# Side-chain replacements in a minibinder for a Serratia DUF2913 family protein

The starting design is an 89-residue, three-helix minibinder modelled against a DUF2913 family protein from Serratia.

Target sequence: MSLTLLLERGRKHGPAGKLRQHLDYLWRSCSGNLAAQSDLFRLTYASETLKDQGWDNYVMDAREWKSGVTLTPSLNNGFYVEKTALNAAFTQDGRHLHPVPFRIIGDTVTFIRIMTEYGLNARLVDSTPDHHTVALEPA

Starting design: DIEVEKEFQAIVDKKYNETKNEMEDYKEKGIKNYPISDSLRMASMLIILIMSSERFLEDVDDLTPEFIQYLKDKIKEAKDLLADLKADN

The predicted pose of the binder on its target:
């Protein structure tokens, strides 16, 4: 049965339709179909897209973040985030609350474009010889 | 409807166990830092399982007692695993 037909049947069947609606929501969310409903999901897909394009990426703890982005010599593009900032920036249901600074090695233009394509607000905030900082800001 | 309850449980169990196994694989390999993409994917999946189960409990009145208990237990398990994921980095 197609997803469209399943949704129509759910909407037409009252209490039994409610059961099917919740099953459909879970199935759609888990299968990756139209599941990009939360800001956290959009970030997940954008991050996977960058990884698939060969970008290095790591969640850093506070000690690593304070010491700076100390990458081994690498020619790869990379994006990095501090654990506490990432975890605090989203609600329990994945809605974006607080700006998240990403440190970028390499192609900030592509990073910002990819984030924007997934509906996220990315803005270049600062550049140093070591890295760029791109903030992901709530809408 | 017992068939819907069984289908829901099968999906939740599968996805929960896949996520748990991936986290265990990272721990076995001694990986200190998760890739952002992997951390977000695992977190997003656990959130889906939690929210879907909570909404089911809130919106549907005539669930079997066994399924109600299953949902409550799985919500707690998924929340605990999500907390572990946030702490493991």
């Amino acid at each position: 049965m197609s997803l469209t037909l399943l949704l129509e049947r759910g909407r037409k069947h009252g209490p039994a339709g409610k059961l099917r609606q919740h099953l459909d929501y879970l199935w759609r969310s888990c299968s990756g179909n139209l599941a990009a409903q939360s800001d956290l999901f959009r970030l997940t897909y954008a991050s996977e897209t960058l990884k698939d394009q060969g970008w290095d990426n790591y969640v850093m703890d506070a000690r690593e973040w304070k010491s700076g982005v100390t990458l081994t010599p690498s020619l790869n593009n990379g994006f990095y985030v501090e654990k506490t900032a990432l975890n605090a920036a989203f609600t329990q249901d994945g809605r974006h609350l607080h700006p998240v600074p990403f440190r970028i090695i390499g192609d900030t233009v592509t990073f910002i474009r990819i984030m924007t394509e997934y509906g996220l607000n990315a803005r270049l905030v600062d550049s140093t010889p070591d890295h760029h900082t791109v903030a992901l800001e709530p809408a | 409807d017992i068939e819907v309850e069984k289908e829901f449980q099968a999906i939740v169990d599968k996805k929960y166990n896949e996520t748990k196994n991936e986290m265990e694989d990272y721990k076995e390999k001694g990986i200190k830092n998760y890739p952002i993409s992997d951390s977000l994917r695992m977190a997003s999946m656990l959130i889906i399982l939690i929210m879907s189960s909570e909404r089911f409990l809130e919106d549907v009145d005539d669930l079997t007692p066994e399924f109600i208990q299953y949902l409550k237990d799985k919500i707690k398990e998924a929340k605990d695993l999500l907390a572990d994921l946030k702490a493991d980095n």

The binder's first helix lies along target L19, L23 and L26. Its second helix sets I36 against the target's strands, nestles L40 among target L43, T44 and L86, and ends with D59 beside target H22. The third helix touches target N87.

All structures are predicted, and each replacement's effect is inferred from a computed score rather than measured. Each design is compared with the template, the best design so far.

## 1. L40->Q

How does L40->Q compare with the start?

It ranks lower. Binder L40 rests against target L43, T44 and L86, whereas the glutamine design cannot be placed reliably. A polar amide probably suits this leucine-lined patch poorly.

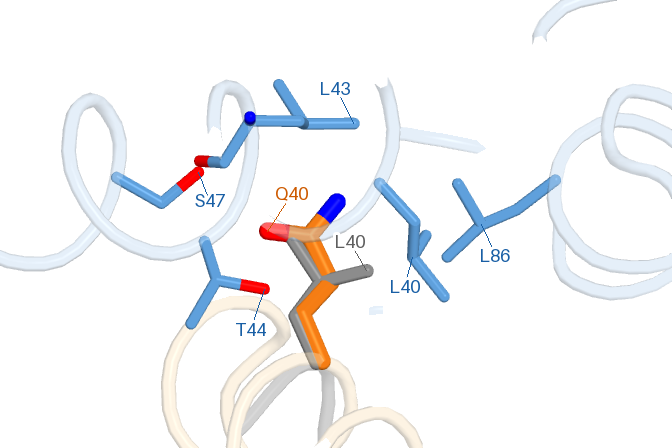
L40->Q overlaid on the earlier pose, with the old side chain gray, the new one orange, and target L40, L43, T44, S47 and L86 blue. The close-ups each come from a single predicted structure, whose polar contacts are dashed; the text goes by what most predictions agree on, which may be fewer bonds.

## 2. D59->L

What does D59->L do at the end of helix 2?

The calculation disfavors it. The aspartate hydrogen-bonds to target H22, which a leucine side chain cannot do. That loss may be the cause, though the new design's placement is too uncertain to tell.

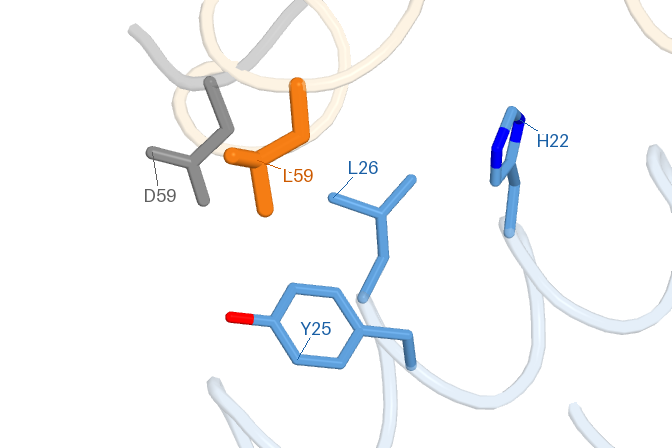
D59->L with target H22, Y25 and L26.

## 3. I36->V + K86->Q

How does I36->V + K86->Q fare?

It ranks higher and becomes the template. At the start of helix 2, the smaller valine keeps the backbone hydrogen bond to target N57 and most of the strand packing, giving up target Y80. In helix 3, glutamine still touches target N87 and adds a backbone hydrogen bond to it. Either replacement could be responsible.

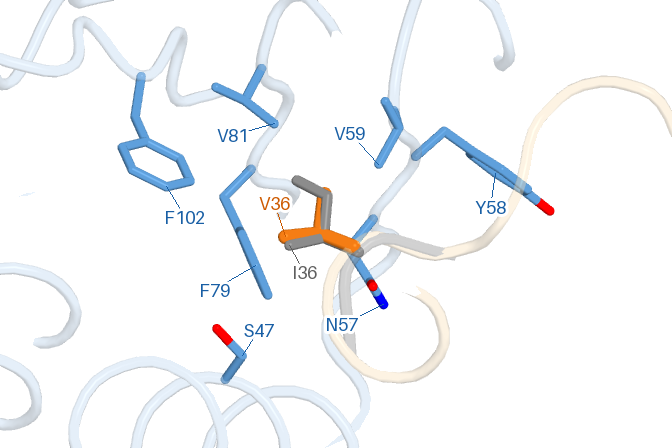
I36->V with target N57, Y58, V59, F79 and V81.

## 4. D1->S + I47->N

What comes of D1->S + I47->N?

The pair is favored by the calculation and carried forward. Binder position 1 only grazes target L19, before and after. Position 47, in helix 2, shifts from target D93 to Q92, polar surroundings that may suit an amide better than isoleucine. Contacts around binder V36 and S37 also rearrange, so no single cause stands out.

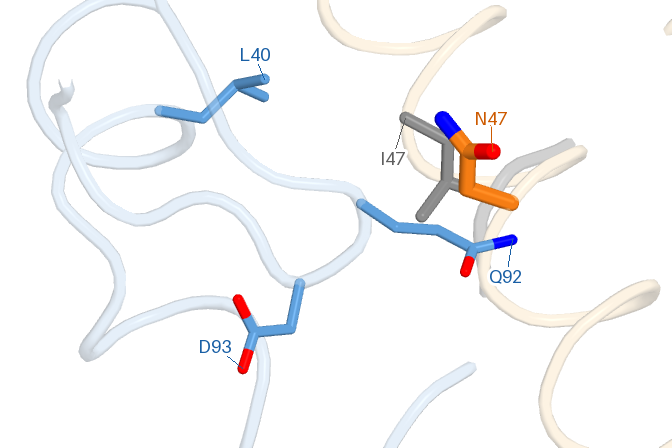
I47->N with target L40, Q92 and D93.

## 5. I48->V + L63->H

Where does I48->V + L63->H rank?

It ranks below the template. Binder position 48 still meets target S29, and loop position 63 stays at the fringe of target L19. Elsewhere, binder R55 loses its hydrogen bond to target Y25 and binder D59 its packing against target H22, suggesting an indirect cost.

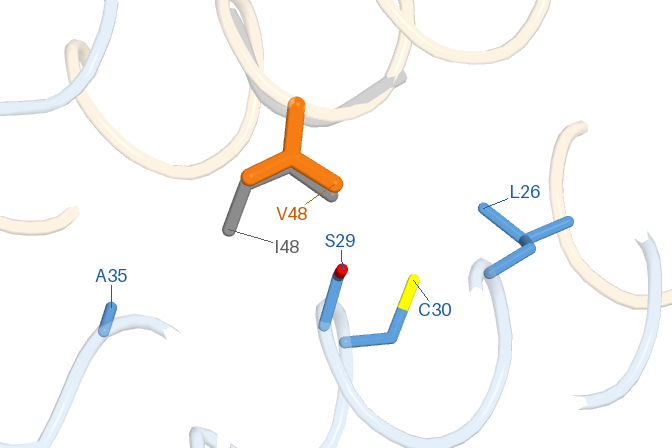
I48->V with target L26, S29, C30 and A35.

## 6. D88->R + N89->E

What happens with D88->R + N89->E in the binder's tail?

The design is far inferior by the score. Both original residues lie against target D61, and binder N89 hydrogen-bonds to target D61 and K83. The arginine instead bonds to target T84, while the glutamate forms a salt bridge with target R63 but brings negative charge near target D61. Repulsion and the lost contacts may outweigh the new bonds.

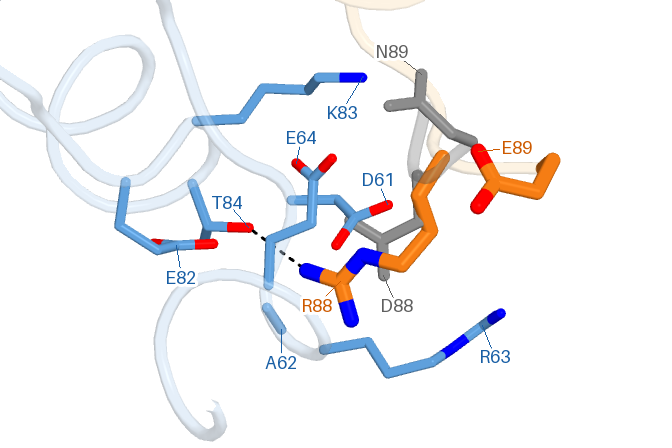
D88->R + N89->E with target D61, R63, K83 and T84.

## 7. I11->M + S44->L

How does the calculation treat I11->M + S44->L?

It strongly disfavors the pair. In helix 1, isoleucine touches target L26 and W27, but methionine keeps only the latter. In helix 2, leucine presses on target L40 and F41, which serine merely skims. The added bulk may shift the binder, since bonds to target Y25 and D61 disappear, but neither replacement is tested alone.

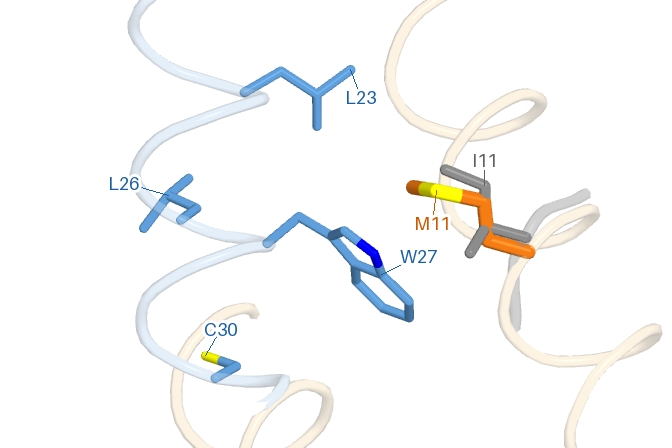
I11->M with target L23, L26, W27 and C30.

## 8. L85->M

What is the effect of L85->M in helix 3?

The design ranks lower. Both side chains make only marginal contact with target K83, yet binder D88 and N89 lose contacts with target D61. Leucine may help position the tail.

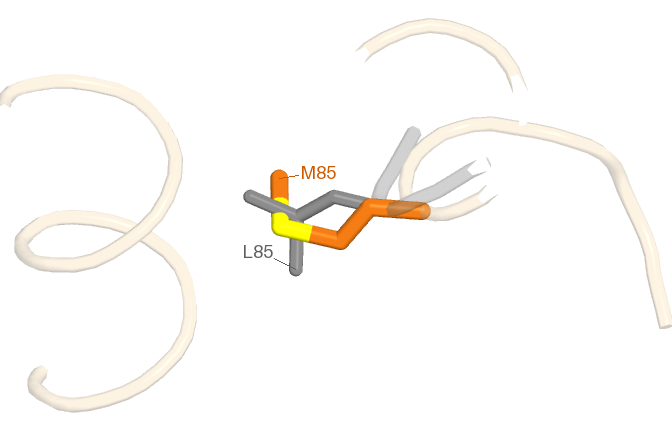
L85->M, with no target residue near enough to draw.

## 9. I11->A + M51->N

How does I11->A + M51->N compare with the template?

It is inferior by the score. Alanine gives up the isoleucine's packing against target L26 and W27. In helix 2, methionine spans target Q92 and D93, while asparagine engages only the former, adding hydrogen bonds. These may not repay the lost nonpolar contact.

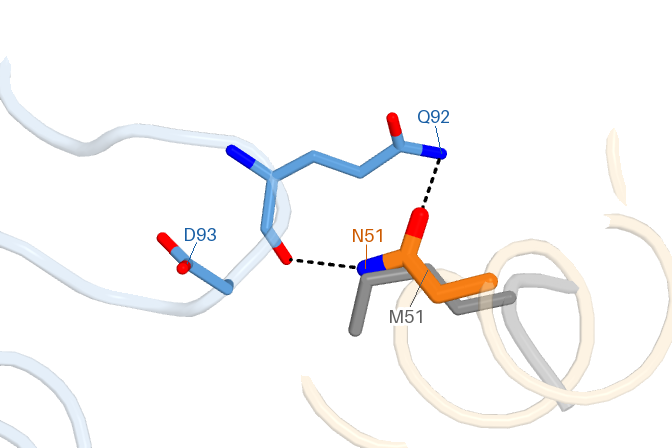
M51->N with target Q92 and D93.

## 10. I50->K + Q86->H

What follows from I50->K + Q86->H?

This design ranks far lower. Binder position 50 hardly reaches target Q92 in either form, and histidine keeps glutamine's contact with target N87 while hydrogen-bonding to it. These contacts do not explain the drop, although binder S37 also leaves target T44 and binder N89 loses its bond to target K83.

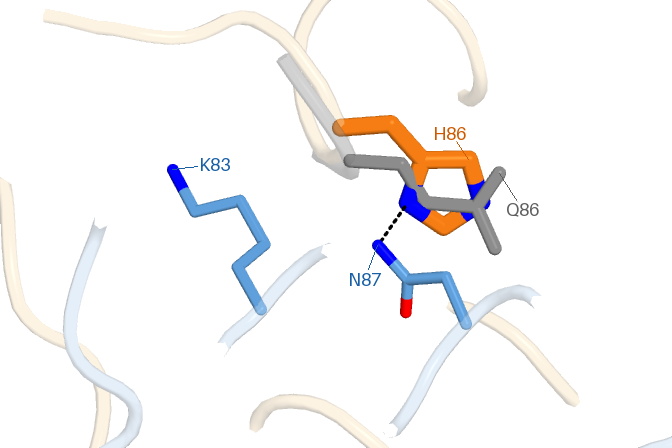
Q86->H with target K83 and N87.

## 11. V4->M + S39->I

How do the larger side chains of V4->M + S39->I fare?

They are disfavored by the calculation. Methionine adds target R20 to valine's contacts with target L19 and L23, and isoleucine settles against target V59, which serine scarcely reaches. Nearby, binder V36 and S37 change partners, and the latter loses its hydrogen bond to target E48. New packing may come at the expense of the existing fit.

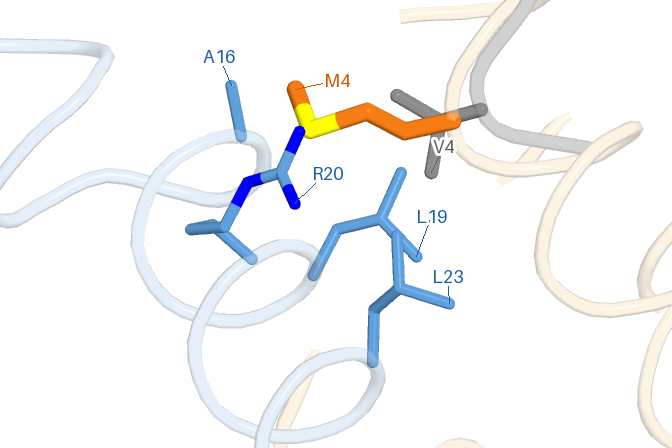
V4->M with target A16, L19, R20 and L23.

## 12. Y34->V

What does Y34->V do in the loop before helix 2?

It makes the design far inferior by the score. The backbone hydrogen bond to target V59 survives, but binder N33 loses its own bond to that residue, and binder N89 loses its bonds to target D61 and K83. Tyrosine may therefore help shape the loop.

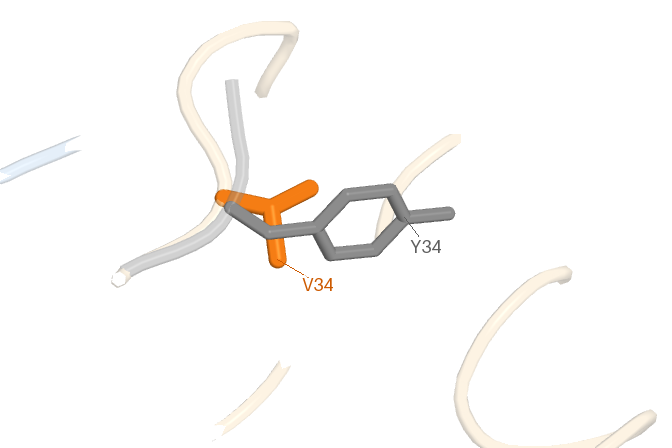
Y34->V, with no target residue within drawing range.

## 13. L40->S

Where does L40->S place the design?

It ranks far lower. The binder's leucine fits among target L40, L43, T44 and L86, and with serine no dependable arrangement emerges. Together with the glutamine result, this suggests that the site needs a sizeable nonpolar side chain.

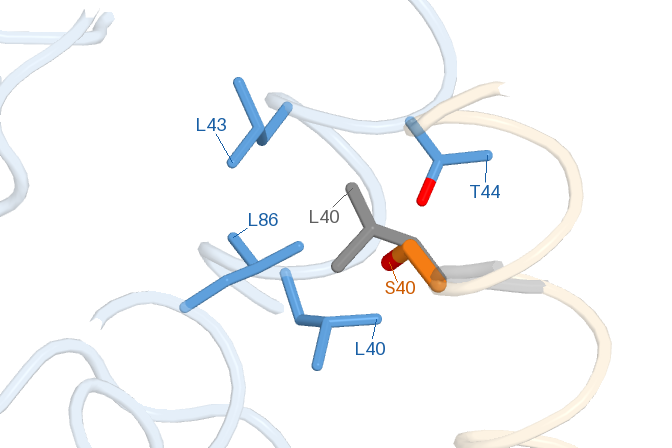
L40->S overlaid on the earlier pose, with target L40, L43, T44 and L86.

## 14. I48->L + D59->L

What is the outcome of I48->L + D59->L?

The calculation strongly disfavors it. Binder position 48 moves from target S29 to Y25 and L26, while position 59 loses its hydrogen bonds to target K18 and H22. Helix 1 also sheds contacts with target L19 and L23. D59->L is disfavored alone in design 2, so it plausibly contributes here.

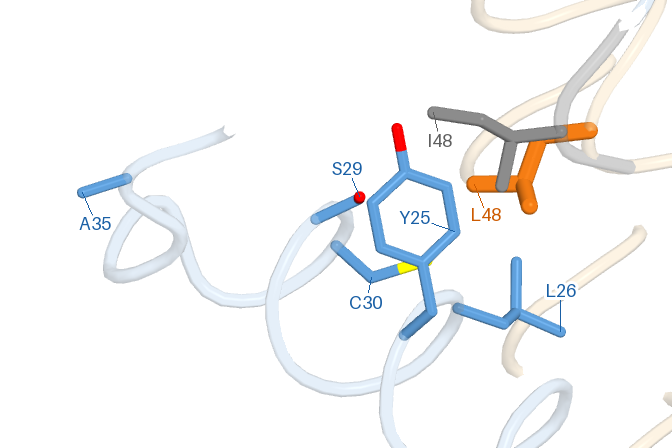
I48->L with target Y25, L26, S29, C30 and A35.

## 15. Y34->L

How does Y34->L fare?

It is inferior by the score. The backbone pairing with target V59 persists and binder N33 gains contact with target L71, but binder N89 loses its backbone bond to target D61. Leucine costs less than valine, perhaps because it is closer to tyrosine in size.

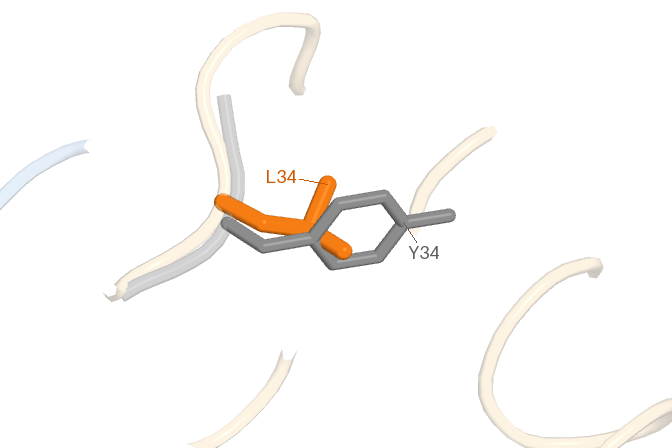
Y34->L, with no target residue close enough to show.

## 16. F56->V

What happens with F56->V in helix 2?

The design is superior by the score and becomes the template. Valine touches target L19 and H22 as phenylalanine does, while binder R55 loses its hydrogen bond to target Y25. A compact side chain may fit more easily, but the contacts do not account for the gain.

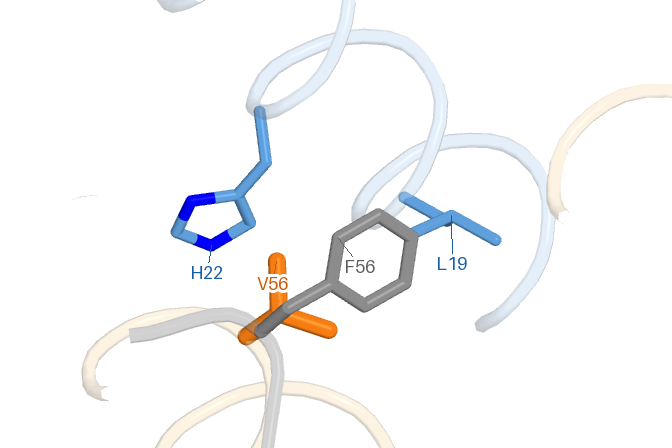
F56->V with target L19 and H22.

## 17. Y34->A + N89->S

Where does Y34->A + N89->S rank?

It ranks far below the template. Alanine retains the backbone bond to target V59, but serine loses asparagine's hydrogen bond to target K83 and most of its contact with target D61. Binder V36, S37 and L40 lose contacts too. Either replacement could contribute.

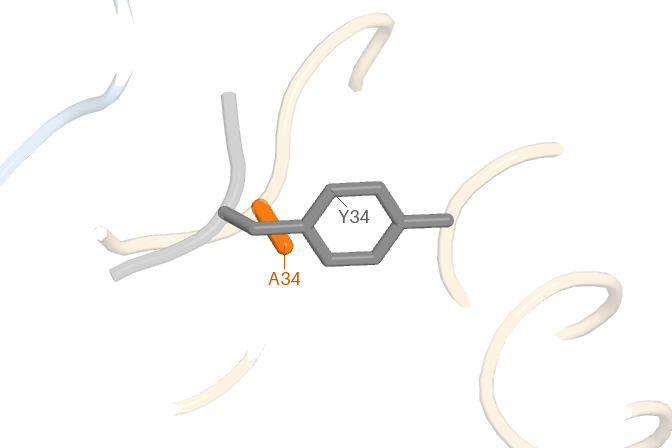
Y34->A, with no target residue near enough to appear.

## The best design and what the target wants

Design 16 is the best overall and ranks far higher than the start. It carries D1->S + I36->V + I47->N + F56->V + K86->Q, and its interface is predicted with confidence.

Final design: SIEVEKEFQAIVDKKYNETKNEMEDYKEKGIKNYPVSDSLRMASMLNILIMSSERVLEDVDDLTPEFIQYLKDKIKEAKDLLADLQADN

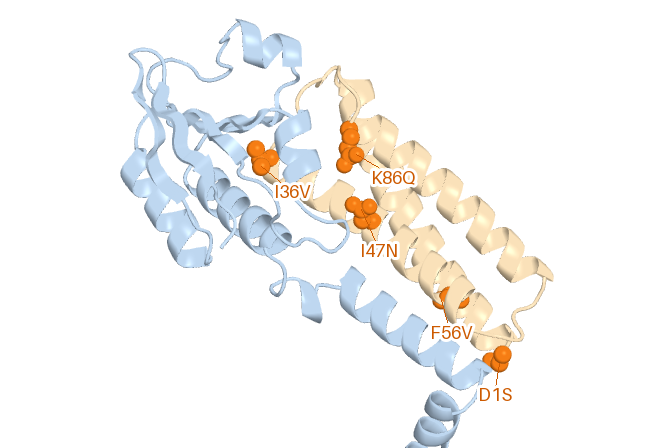
The whole final complex, with the target pale blue, the binder pale orange and side chains that differ from the start as orange spheres.

The predictions favor a nonpolar core of contacts: binder L40 in the target's leucine-lined patch, I11 against target L26 and W27, V36 on the target's strands, and a compact V56 beside target L19 and H22. Around it they favor polar partners, with binder D59 at target H22, N47 at target Q92, Q86 at target N87, and the D88 and N89 tail near target D61 and K83. Of these positions, only 40, 56 and 59 are tested singly.

The predictions also favor keeping binder Y34 and L85, whose side chains may support the interface indirectly. They disfavor polar residues at binder position 40, leucine at 59 and smaller aliphatic residues at 34. On the weaker evidence of paired replacements, they also argue against extra bulk at binder position 44 and a glutamate at 89, close to target D61.